The target is a bacterial protein of the RidA family. The site addressed here spans several short stretches of helix and their adjoining loops, where small nonpolar side chains lie among charged residues and accessible backbone groups.

Target sequence: MTERIAYTFDPSTGVPPGVGPFSHAVRWGDTLYVTGQMPTDPATGTLVPGDVVVQTKQVFRNLAAVLAQFDAVLDDALMVRVYLTDFADYDRFNTEYRSWFSGPLPARTCVGSTGLAVGATVEIDLVVGLRR

Starting minibinder, 84 residues: GEETARRALAEIAGIFERILERKRRDPTNIEEALDDVQRYFNQLIKIIAAEVPDPRVRDRLLRRAKRAYLDARRELIAIGEAAR

Co-folded model of the target and the binder:
Amino acid sequence: MTERIAYTFDPSTGVPPGVGPFSHAVRWGDTLYVTGQMPTDPATGTLVPGDVVVQTKQVFRNLAAVLAQFDAVLDDALMVRVYLTDFADYDRFNTEYRSWFSGPLPARTCVGSTGLAVGATVEIDLVVGLRR
Amino acid sequence: GEETARRALAEIAGIFERILERKRRDPTNIEEALDDVQRYFNQLIKIIAAEVPDPRVRDRLLRRAKRAYLDARRELIAIGEAAR
């Protein structure tokens, strides 16, 4: 029987504290839906200072921390959704983004947004395939 | 080929252990160590993909690389938490 399982993680896992009414991840069978991560420091939960490149690095560190709880890595991603508050950052974002994947790239949507929580310049969520 | 990938796996796993040994003694800059582990893991995946055309062998080596990465990552997090 496939169950919908919601997860929240203690900060001792390296996952940043939750900032609102949502789970860190939800699992359905072999598919994992990962909440949008913002460039927050996992120790303090506060926004890291810096431009889109610095903030993208922190978002990916936070995503990797969530995936590690499921023995998964970024290359296991099936779908990536990217939200940028300034689309002039698109090319610089893509250069940093590309460096976090080593295999075939996941599907992706990247859109502009008028604002993101905590004043973030970038937010990313994932759908991940879990394997045996 | 496969021998090159296996050698890279062993070498990078050794690098992970040396990073961990240093951080067990001095748990400062854990974030930098996590970044280093991530960078070496990405290099290893690329080497395995380039050197190992047989998908069964490639998948086996990728699983070993993934386990080494996840283990190193987990221990670095634990070291950082204990130091707080």

Two binder helices form the interface. Helix 2 runs from target R61 past W100 to S102, while helix 3 covers the target surface from A65 to D76 and reaches S12, T13 and G14. All structures and binding effects described here, however plausible, are computed rather than measured. Each variant is made from, and compared with, the best design so far, termed the reference.

The first variant combines L70->F and R84->K. Binder L70, in helix 3, rests against target A68 and D71, while the terminal R84 only grazes target A43. With both mutations in place, the binder is predicted to bind worse. F70 extends to target A72 and V73, but binder K66 and R74 lose their polar bonds to target D71, and binder R73 leaves target A65. The ring may displace its neighbours, although its effect cannot be separated from that of K84.

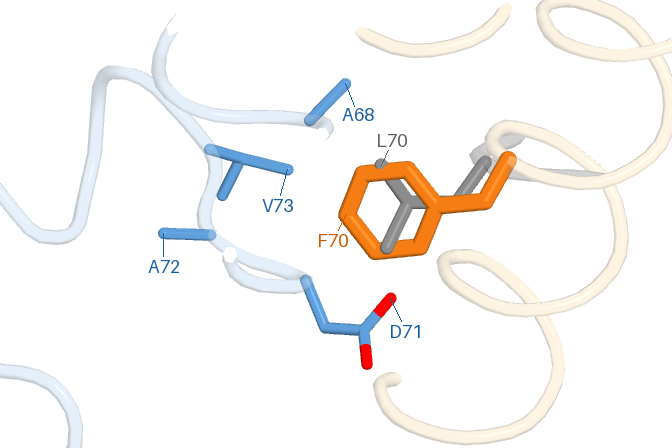
L70->F beside target A68, D71, A72 and V73, with the old side chain in gray, the new one in orange and target residues in blue. In every panel, a dashed line is a polar contact in that particular model; the text follows the consensus of the predictions, so the two can differ.

The mutation I45->P replaces a helix 2 isoleucine that lies against target S102. Carrying it, the binder is predicted to be about as strong as the reference. Proline still touches S102, though binder N42 loses its hydrogen bond to that serine. Proline usually strains a helix, and the contacts do not explain why it is tolerated here.

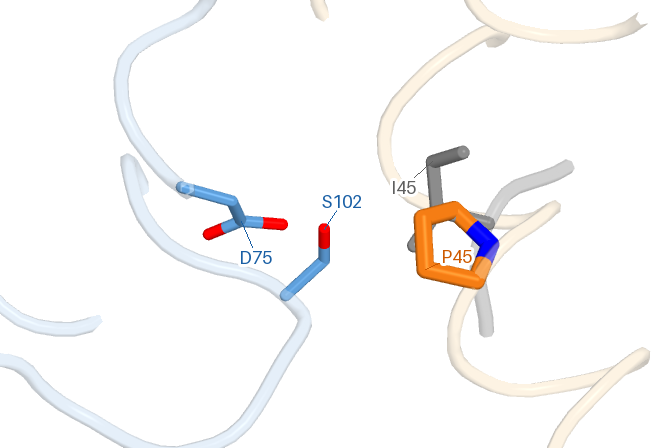
I45->P near target D75 and S102.

The next variant pairs I45->N with K46->R, changing two adjacent residues that both touch target S102. Edited in this way, the binder is expected to bind more strongly, and it becomes the reference. N45 now forms a hydrogen bond to S102 in place of binder N42, and R46 bonds to the backbone of target F101. A polar partner probably suits this serine-bearing loop, but this comparison alone cannot credit either mutation.

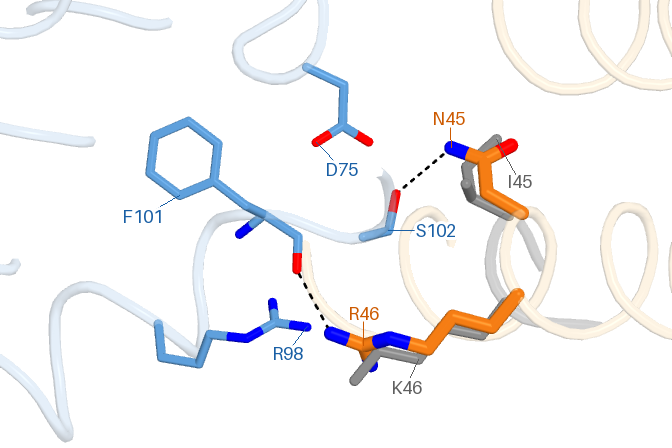
I45->N and K46->R with target D75, R98, F101 and S102.

Near the end of helix 3, E81->Q neutralises a glutamate that sits against target S12. With this mutation in place, modelled binding improves, and Q81 is carried forward. The glutamine keeps the S12 contact and donates a hydrogen bond to the backbone of target P11. The gain need not come from that bond, since removing a negative charge near backbone carbonyls may itself be favorable.

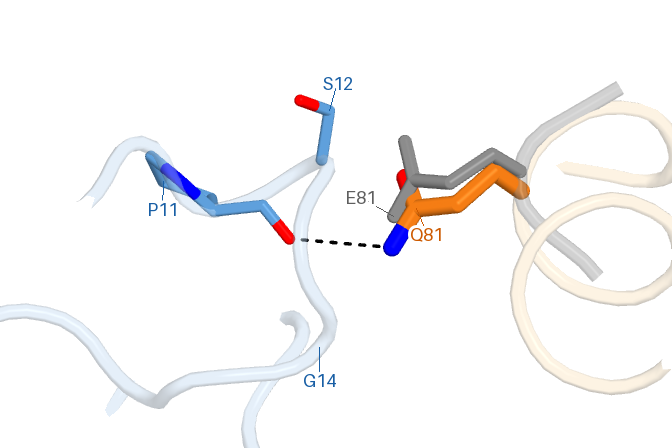
E81->Q beside target P11, S12 and G14.

The mutation N45->F puts an aromatic ring where asparagine bonds to target S102. Carrying it, the binder is predicted to be weaker than the reference. F45 touches target D75, S102 and G103, while binder N42 regains its bond to S102 and binder R74 forms a salt bridge with target D71. These additions apparently fail to offset the cost of covering a polar, partly charged patch with a large nonpolar group.

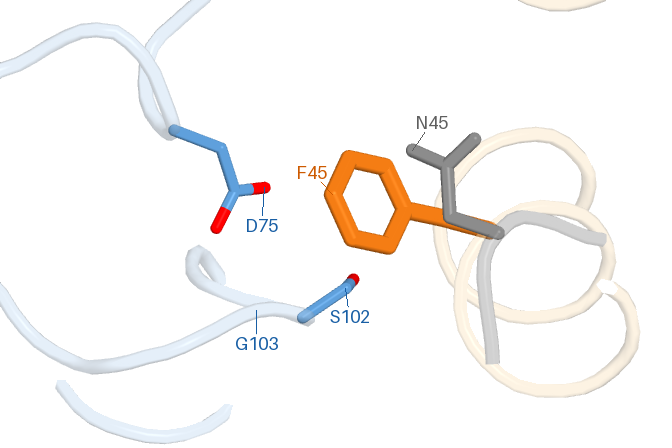
N45->F with target D75, S102 and G103.

At the same position, N45->Q lengthens the side chain that bonds to target S102 by one methylene group. So edited, the binder is expected to bind about as strongly, and N45 stays. Glutamine forms hydrogen bonds to both S102 and D75 of the target. Either amide seems adequate, with the extra bond perhaps balanced by the cost of ordering a longer chain.

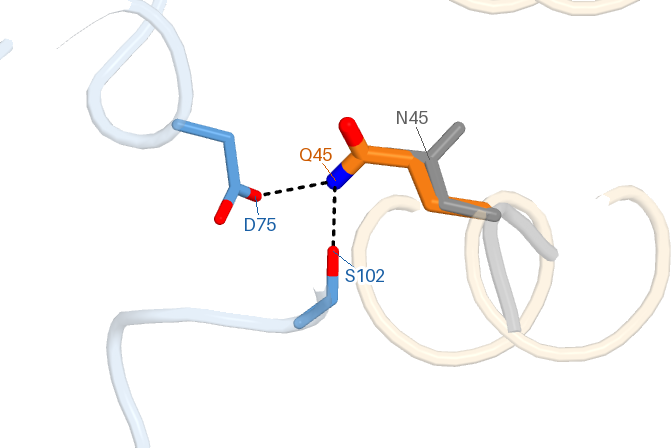
N45->Q near target D75 and S102.

The mutation R46->Y replaces the arginine that bonds to the backbone of target F101 and leans on S102. With tyrosine in place, predicted binding is far worse. Y46 makes no lasting contact with the target. A rigid, uncharged ring probably cannot follow the path by which a flexible, basic side chain reaches this loop.

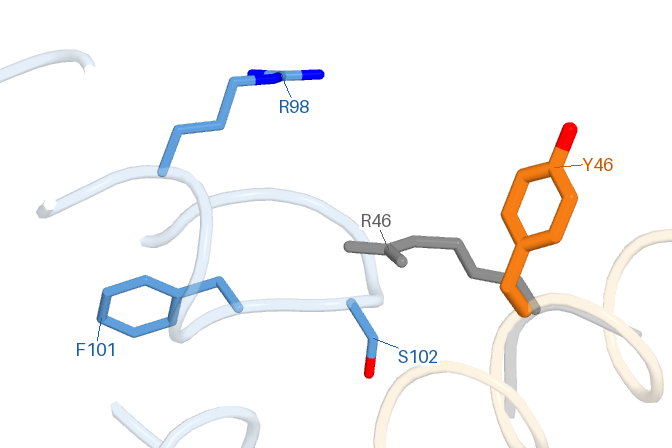
R46->Y with target R98, F101 and S102.

Earlier in helix 2, E31->D shortens an acidic residue that, in the reference, lies against target R61. Carrying aspartate, the binder is computed to be little different, and the mutation is not retained. D31 keeps the contact and forms a salt bridge with R61. Such a pair may add little because binder D35 already offers that arginine a countercharge.

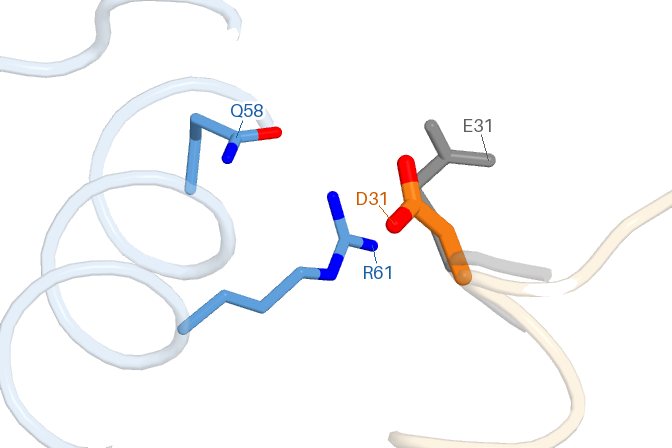
E31->D beside target Q58 and R61.

The mutation N42->E introduces a charge in the middle of helix 2, where asparagine bonds to the backbone of target S99 and touches S102. If the binder is changed in this way, it is expected to bind far less strongly. No reliable bound arrangement emerges, so new contacts cannot be assigned. A likely cause is that glutamate cannot donate a hydrogen bond and would instead face a backbone carbonyl with its negative charge.

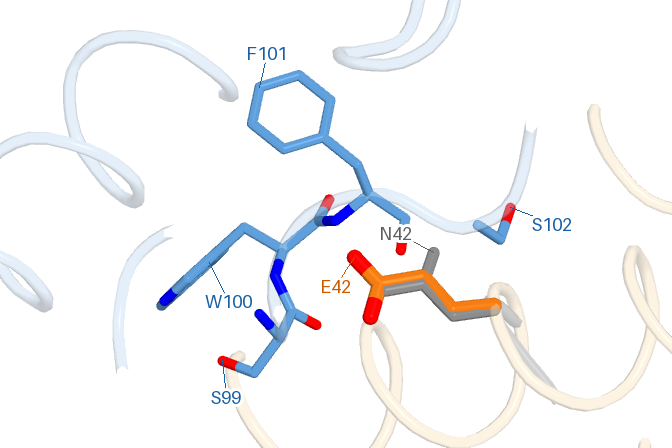
N42->E, laid onto the earlier design's pose, with target S99, W100, F101 and S102.

On helix 3, K66->E reverses the charge of a lysine that pairs with target D76, bonds to the backbone of D71 and lies along A72 and V73. With glutamate in place, the binder is predicted to bind far worse. Its placement on the target is uncertain. The mutation presumably turns attraction to D76 into repulsion while also removing a hydrogen bond donor.

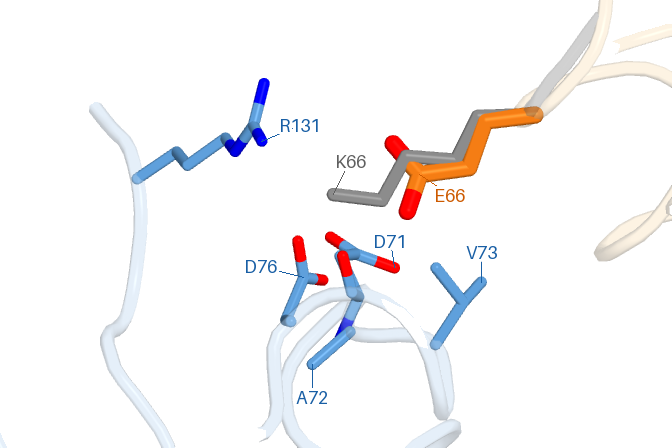
K66->E, superimposed on the earlier design's pose, with target D71, A72, V73, D76 and R131.

The mutation Q38->R alters a helix 2 glutamine that rests on target W100. Carrying arginine, the binder is modelled as weaker than the reference. R38 keeps the W100 contact and bonds to the backbone of target S99. Elsewhere, binder E31 and R74 gain salt bridges and L70 reaches target V73, while binder R73 loses touch with target A64. These mostly added contacts do not explain the decline.

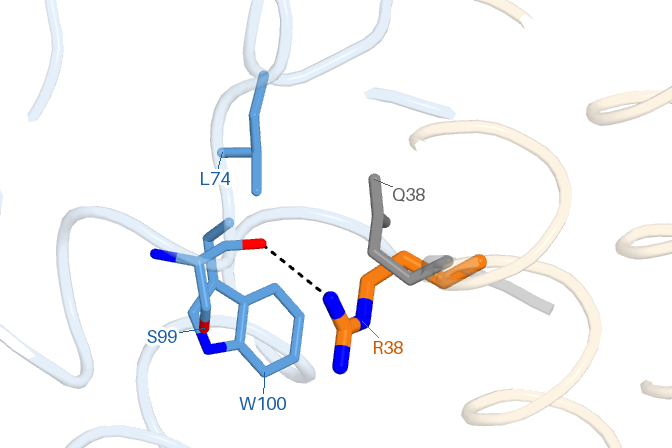
Q38->R with target L74, S99 and W100.

The mutation R46->M substitutes a flexible, neutral chain for the arginine that meets target F101 and S102. After this change, the binder is expected to bind less strongly. Methionine still touches S102 but makes no bond to the F101 backbone. The remaining contact may explain why it fares better than tyrosine, while the deficit suggests that a charged, polar tip matters.

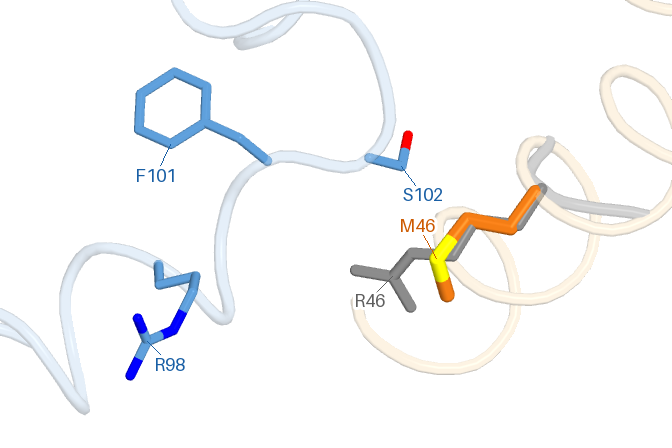
R46->M near target R98, F101 and S102.

In helix 3, R73->F replaces an arginine that bonds to the backbone of target R61 and lies across A64 and A65. With phenylalanine in place, predicted binding is better, and this variant becomes the reference. The ring covers target A64, A65 and A68. Binder L70 also gains contact with target V73, and binder R74 engages target D71 and the backbone of A68. The three alanines probably offer a shallow nonpolar surface better matched by a ring than by a charged chain.

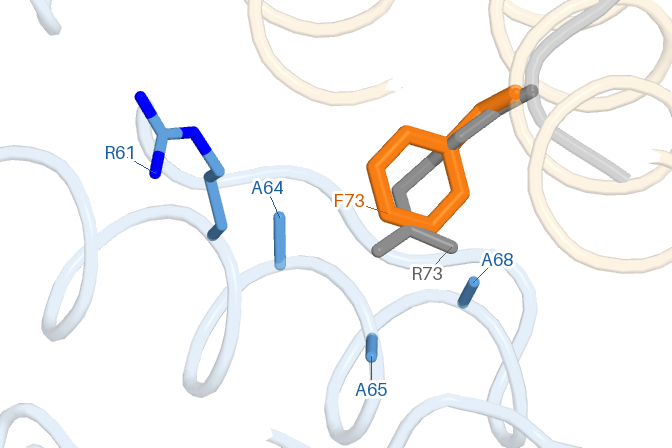
R73->F with target R61, A64, A65 and A68.

The neighbouring mutation R74->V removes the arginine that now bonds to the backbone of target A68 and pairs with D71. Carrying valine, the binder is predicted to be comparable to the reference, which is kept. V74 only brushes A68, and binder I77 loses contact with target T13. The arginine's bonds thus seem to contribute little overall, perhaps because water competes for them.

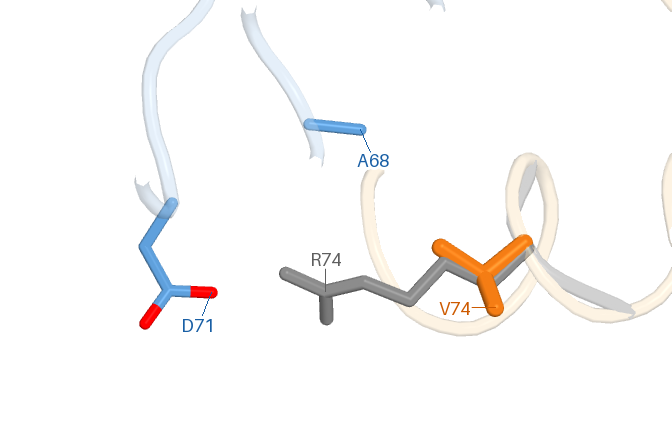
R74->V beside target A68 and D71.

The mutation R46->K restores the starting lysine where arginine contacts target S102 and the F101 backbone. Reverted in this way, the binder is expected to bind about as strongly, and R46 stays. Lysine touches S102 without the backbone bond. A flexible, positive side chain therefore appears sufficient, which points to N45 as the likelier source of the earlier paired gain.

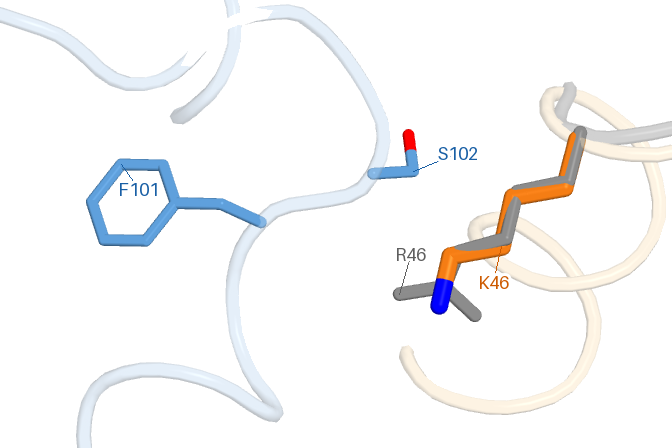
R46->K with target F101 and S102.

The mutation Q81->R places a positive charge where glutamine bonds to the backbone of target P11 and touches S12. With arginine in place, computed binding is essentially unchanged, as is the reference. R81 keeps the backbone bond and rests on P11 instead of S12, while binder I77 loses target T13. A positive charge seems as acceptable here as a neutral amide.

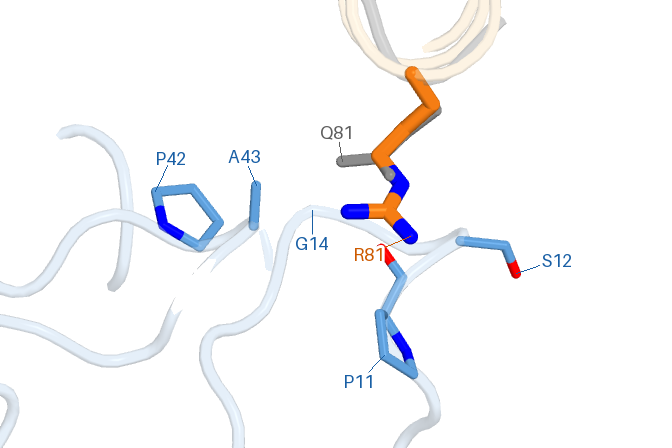
Q81->R among target P11, S12, G14, P42 and A43.

Another variant combines I47->V, at a helix 2 position with no persistent target contact, and Q81->A, which removes the amide that meets target P11 and S12. Carrying both, the binder is predicted to roughly match the reference, and neither is adopted. V47 remains out of contact, and A81 touches S12 without bonding to P11. Unless the two mutations compensate for each other, the earlier gain at position 81 probably reflects the loss of glutamate's charge.

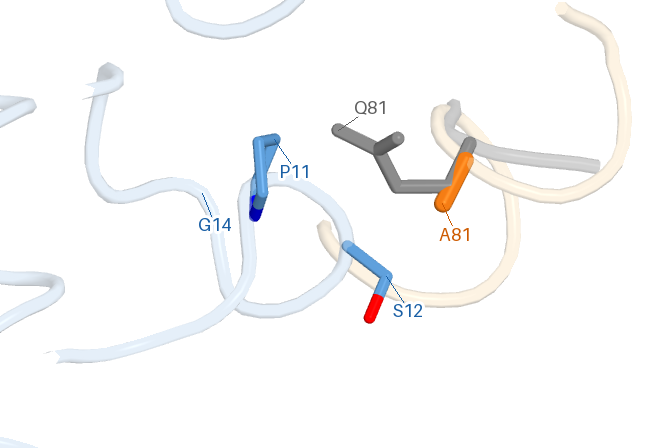
Q81->A beside target P11, S12 and G14.

The mutation R67->G removes a helix 3 side chain that has no stable partner on the target. Thus edited, the binder is expected to bind about as well, and R67 is retained. Glycine likewise makes no lasting contact, consistent with a position outside the working interface.

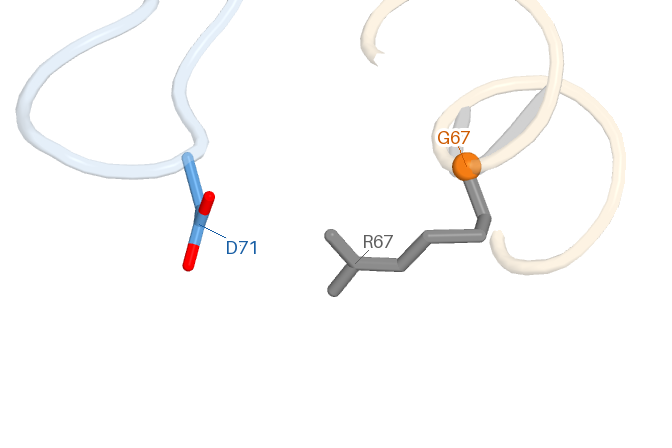
R67->G near target D71.

The best design overall carries I45->N, K46->R, R73->F and E81->Q. It is predicted to bind far better than the starting design, and its interface is modelled with confidence.

Final sequence: GEETARRALAEIAGIFERILERKRRDPTNIEEALDDVQRYFNQLNRIIAAEVPDPRVRDRLLRRAKRAYLDAFRELIAIGQAAR

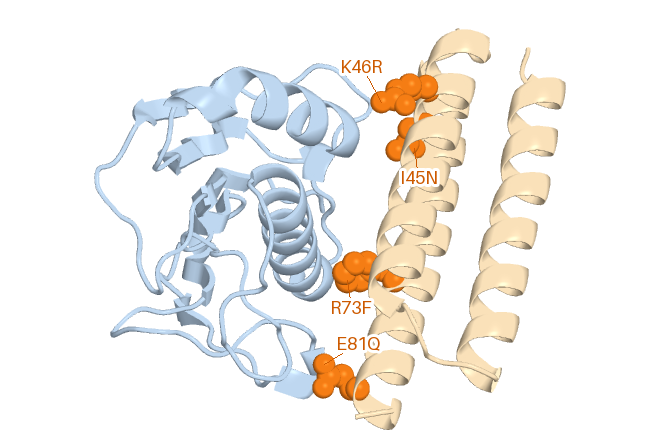
The final complex, with the target in pale blue, the binder in pale orange and the side chains that differ from the start as orange spheres.

Taken together, the predictions favor a binder that brings hydrogen bond donors to the target's S99 to S102 segment and nonpolar side chains to its alanine-rich helix. On binder helix 2, this means asparagine at 42, an amide at 45 and arginine or lysine at 46, with glutamine preferred over arginine at 38. On helix 3, it means lysine at 66 opposite target D76, phenylalanine at 73 over the alanines, probably leucine at 70, and a neutral or positive residue at 81. Binder F41 and Y69 against target V73, and binder D35 against target R61, also belong to the interface, although no variant tests them.

Binder positions 31, 47, 67 and 74 tolerate the substitutions tried. The predictions most strongly disfavor glutamate at 42 or 66 and tyrosine at 46, and they also count against phenylalanine at 45, methionine at 46 and glutamate at 81. Throughout, they favor matching the charge and polarity of each patch over simply adding contacts.